Mutating a minibinder against a bacterial SCP2 domain-containing protein

Target sequence: MENNSETTMLGGQAIDAASVDPAEFAANVARASDEELAQAMSSELRGLILDEIFKRMQQHVRADRVRGVQAVIHWRIKGRPDGGVDEYQVVLENGQCTVSRELDREPRVAIELDGVDFLRLVTGGRSGPDLFMSGKLQVRGDLVFAAQVQGLFDIPKAA

Starting binder sequence: EFIGAEEFFREYGKDLGGYSEEEIKERLKAFKEFMDRLREEEKELKEEGLEGKDIEERLERIYGLIDLMEFLIELLEILLKHIRKKKKKKKKKQ

All structures and outcomes below are computed predictions that have not been tested experimentally.

Round 1 combined L68N, F71Y and L75F in the binder's third helix, and together they appeared highly detrimental to predicted binding. In the parent, the best design so far, Leu68 had touched target Val144, while Phe71 and Leu75 shared a nonpolar patch around target Pro129 and Phe132. The mutant had no reliable docked position. Added polarity or bulk may have spoiled the fit, but no single mutation could be blamed, and the parent stayed.

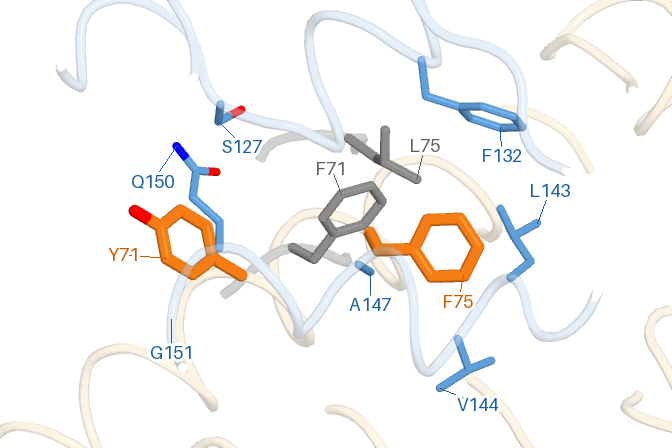
F71Y and L75F near target Phe132, Val144 and Ala147, with old side chains gray, new ones orange and target residues blue. Here and below, any dashes link polar atoms that lie close in one sampled model; only those that persist from model to model count as bonds in the text.

Once H82R was made in round 2, the binder was predicted to grip the target more tightly than the parent. His82, in the third helix, had made no lasting contact. Arg82 lay against target Met133 and hydrogen-bonded to its backbone, probably thanks to its longer reach. Although binder Glu56 lost its salt bridge to target Arg67, this design became the parent.

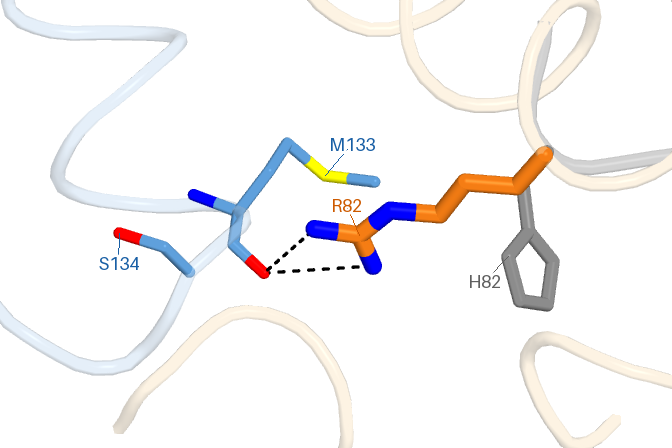
H82R beside target Met133 and Ser134.

In round 3, our calculations indicated that L68P was roughly neutral toward complex formation. Leu68 had only grazed target Val144, Ala147 and Gln148. Pro68 settled against Val144 and Gln148, but the backbone hydrogen bond from binder Gly64 to Gln148 disappeared. Proline tends to distort helices, so gain and loss may have cancelled. The mutation was not kept.

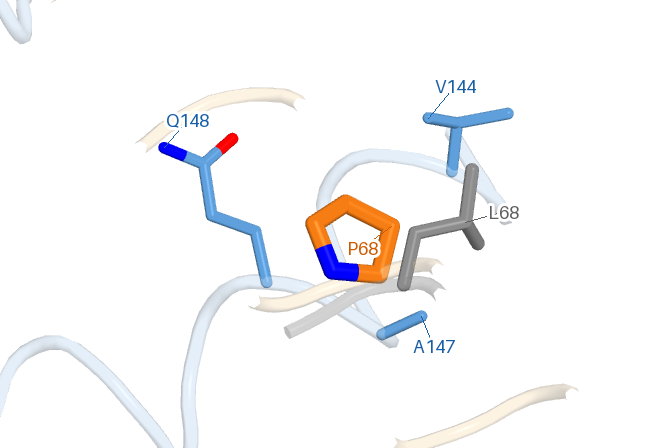
L68P beside target Val144, Ala147 and Gln148.

The F8Y, E56A and L79M mutant of round 4 was expected to bind far less avidly than the parent, and was dropped. In the first helix, Tyr8 kept the contact Phe8 had with target Phe132 and added Leu143. Binder positions 56 and 79 still just brushed target Arg67 and Met133, respectively. These contacts did not explain the decline, though burying a hydroxyl among nonpolar groups was one possible cost.

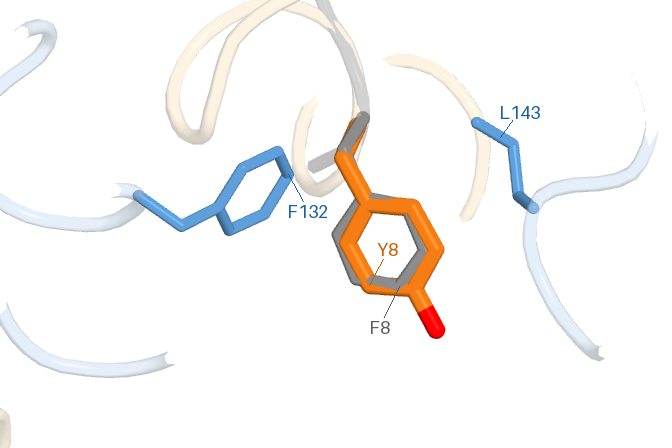
F8Y beside target Phe132 and Leu143.

In round 5, Y63H, L75F and I78K appeared very damaging to predicted binding and were discarded. Binder Tyr63 had rested on target Arg65, and Leu75 and Ile78 had covered target Pro129 and Met133. The mutant could not be placed with confidence. L75F had now featured in both such cases, but never alone, and a charged lysine on this largely nonpolar surface was also a suspect.

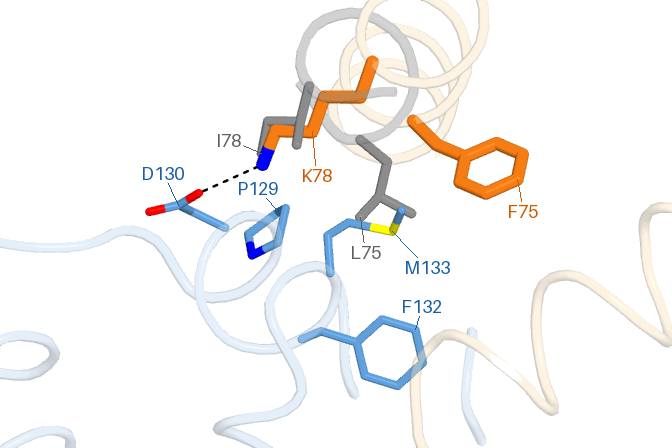
I78K and L75F near target Pro129, Asp130, Phe132 and Met133.

With E48M, E57D and E60M made in round 6, the modelled binder held the target more tightly, and all three passed into the new parent. Binder positions 48 and 57 made no persistent contact before or after. Glu60, in the third helix, had hydrogen-bonded to the backbone of target Gly68, whereas Met60 lay against target Arg65 and Val66. That nonpolar contact plausibly helped, but its effect was not isolated.

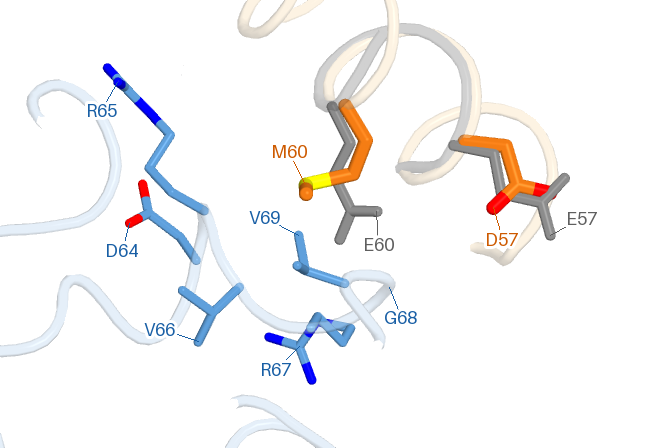
E60M and E57D near the target stretch from Asp64 to Val69.

Our calculations for round 7 indicated that F71W, E74H and I78M strongly disfavored complex formation. Binder Phe71 had nestled among target Gly128, Pro129, Phe132 and Ala147, Glu74 had hydrogen-bonded to target Ser127, and Ile78 had touched target Asp130 and Met133. No dependable arrangement emerged for the mutant. Tryptophan may have been too large, though the other mutations could also have been responsible. The parent was retained.

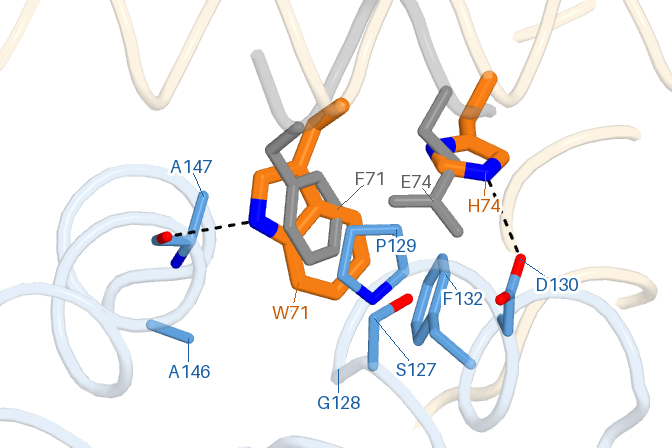
F71W and E74H near target Ser127, Pro129, Phe132 and Ala147.

The F2N mutant of round 8 was predicted to bind much less avidly and was set aside. Phe2, in the binder's N-terminal loop, had lain across target strand residues Arg76, Ala110, Glu112, Gln138, Val139 and Arg140. Even charged side chains offer carbon stems for a ring to rest on. Asn2 held none of these contacts, binder Ile3 lost its backbone hydrogen bond to Val139, and binder Ala5 left target Phe132. New contacts from binder Phe9 and Glu56 did not compensate, suggesting that the ring anchored the whole segment.

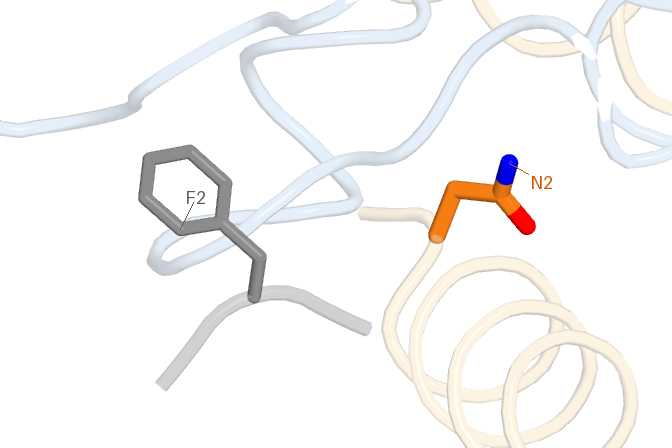
F2N, with the old binder laid onto the new pose and no target residue close enough to draw.

G64R, in round 9, appeared inconsequential for predicted binding. Like Gly64, binder Arg64 hydrogen-bonded through its backbone to target Gln148, an interaction that needs no particular side chain. It also leaned on that glutamine, and binder Tyr12 gained contact with target Leu143. These additions brought no evident benefit, so glycine stayed.

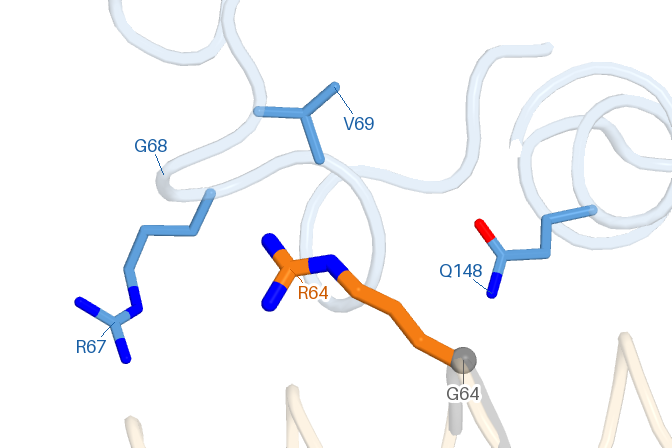
G64R near target Arg67, Gly68, Val69 and Gln148.

Once L75M was made in round 10, the binder was expected to grip more tightly than the parent. Leu75 had by then been touching only target Met133, while Met75 reached Pro129 and Phe132 as well. Methionine's flexible, unbranched chain probably followed this nonpolar surface more closely. The mutation was carried forward.

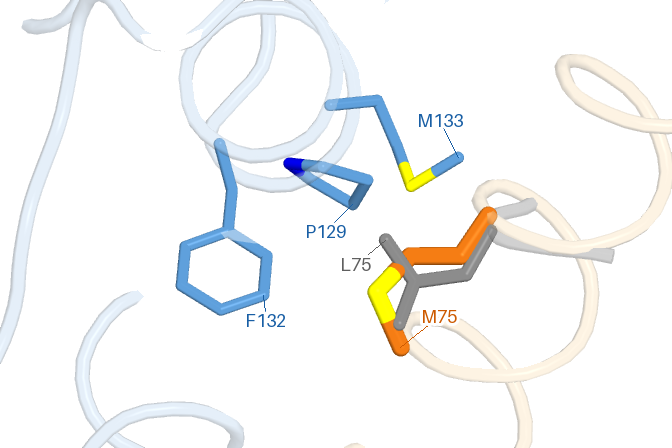
L75M beside target Pro129, Phe132 and Met133.

For round 11, the calculations indicated that A5P neither favored nor disfavored the complex. Pro5 met target Phe132 and Met133 just as Ala5 had. Proline is compact and often tolerated near the start of a helix, where this binder residue sat. Alanine was retained.

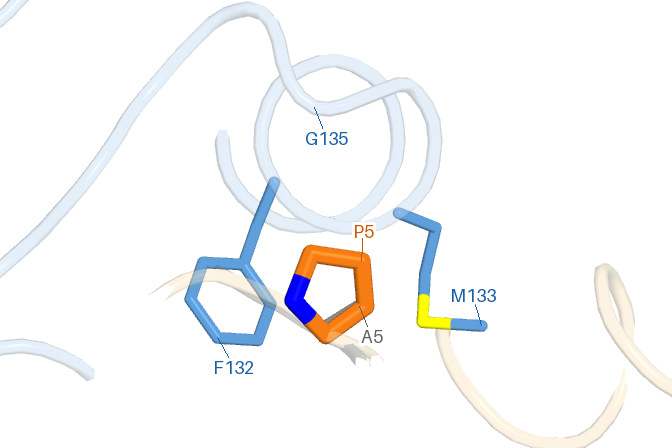
A5P beside target Phe132, Met133 and Gly135.

The A5I mutant of round 12 was predicted to bind far less avidly than the parent. Ile5 lost the contacts alanine had with target Phe132 and Met133, and binder Phe9 also came away from Met133. The branched side chain presumably did not fit and displaced the first helix. It was not kept.

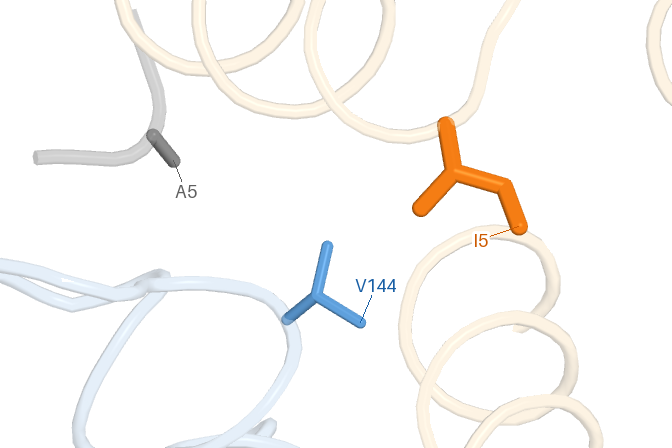
A5I near target Val144, with the old binder laid onto the new pose.

In round 13, E1Q appeared to make little difference to predicted binding. Glu1, at the binder's tip, had formed a salt bridge with target Arg140, whereas neutral Gln1 only skimmed Val139 and Arg140. An ion pair at a mobile terminus may have been worth little. The parent stood.

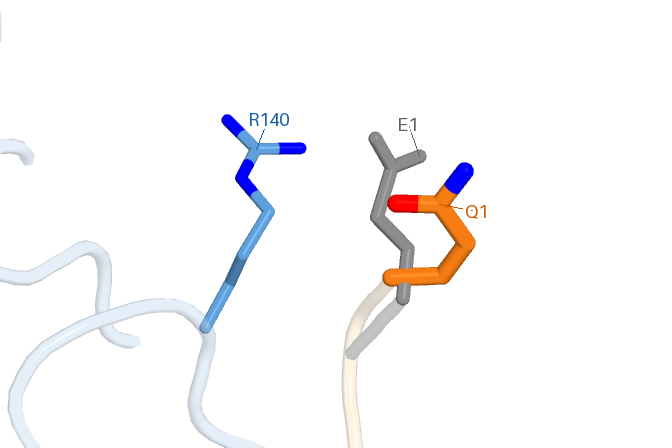
E1Q beside target Arg140.

With F2W made in round 14, the modelled grip was about as tight as the parent's. Trp2 preserved the contacts of Phe2 and added target Ile111, while binder Phe8 lost touch with target Leu143. Given the asparagine result, this site seemed to need a broad ring but not to reward a larger one. Phenylalanine stayed.

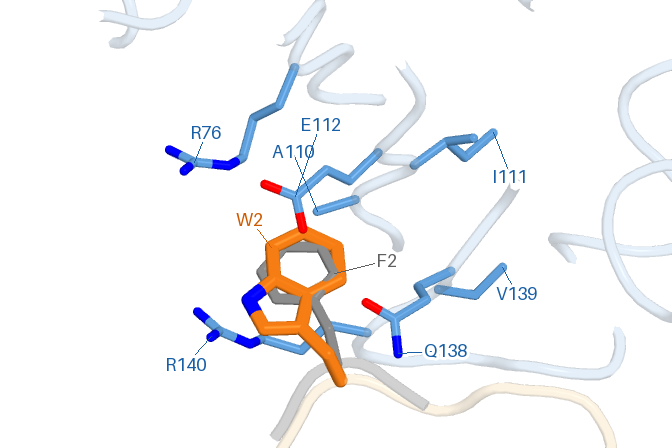
F2W among target Arg76, Ala110, Ile111, Glu112, Gln138, Val139 and Arg140.

Our calculations in round 15 indicated that Y12D disfavored complex formation. Tyr12, in the binder's first helix, had covered target Leu143, and Asp12 made no stable contact. A short, charged side chain was probably a poor partner for leucine, and the mutation was dropped.

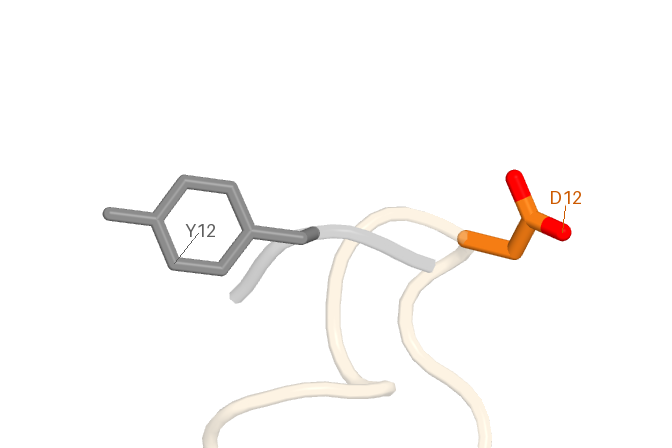
Y12D, with the old binder laid onto the new pose and no target residue near enough to draw.

The A5Y mutant of round 16 was expected to bind much less avidly and was discarded. Binder Tyr5 still touched target Phe132 and Met133, so the contacts alone did not account for this. Alongside the alanine, proline and isoleucine results, it suggested room for only a compact side chain.

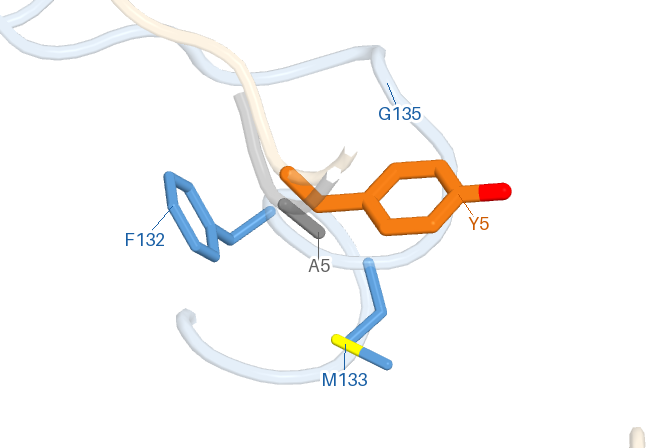
A5Y beside target Phe132, Met133 and Gly135.

E56L, in round 17, appeared immaterial to predicted binding. Glu56 and Leu56 alike made only glancing contact with target Arg67, so this third-helix position probably contributed little. The parent was unchanged.

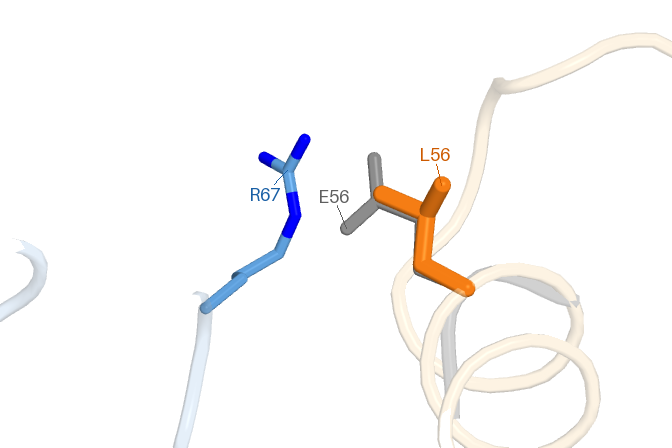
E56L near target Arg67.

The best design was therefore the one from round 10, carrying E48M, E57D, E60M, L75M and H82R. It was predicted to bind far better than the starting binder, with a confidently modelled interface.

Final binder sequence: EFIGAEEFFREYGKDLGGYSEEEIKERLKAFKEFMDRLREEEKELKEMGLEGKDIEDRLMRIYGLIDLMEFLIEMLEILLKRIRKKKKKKKKKQ

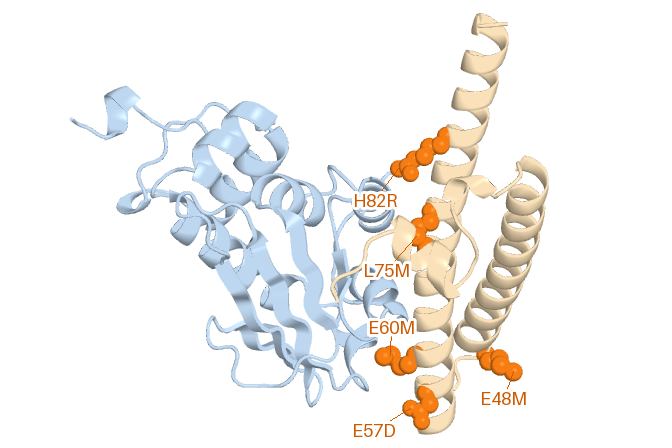
The final complex, with the target pale blue, the binder pale orange and side chains that differ from the start as orange spheres.

Overall, the predictions favored an aromatic ring at binder position 2, lying on the target's strands beside the backbone hydrogen bond from binder Ile3 to target Val139. They also favored close nonpolar coverage of target Pro129, Phe132, Met133 and Leu143, supplied by a compact residue at binder position 5, flexible Met75, and the retained Phe8, Phe9, Tyr12, Phe71 and Ile78. At the edges, they favored Arg82 reaching the backbone of target Met133 and, less certainly, Met60 against target Arg65 and Val66. Binder positions 1, 56, 64 and 68 tolerated the single mutations tried.

The predictions argued against short polar residues at binder positions 2 and 12 and against bulk at position 5. They also urged caution with larger rings at 71 and 75, a hydroxyl at 8 and a charge at 78, although those were tested only in combinations.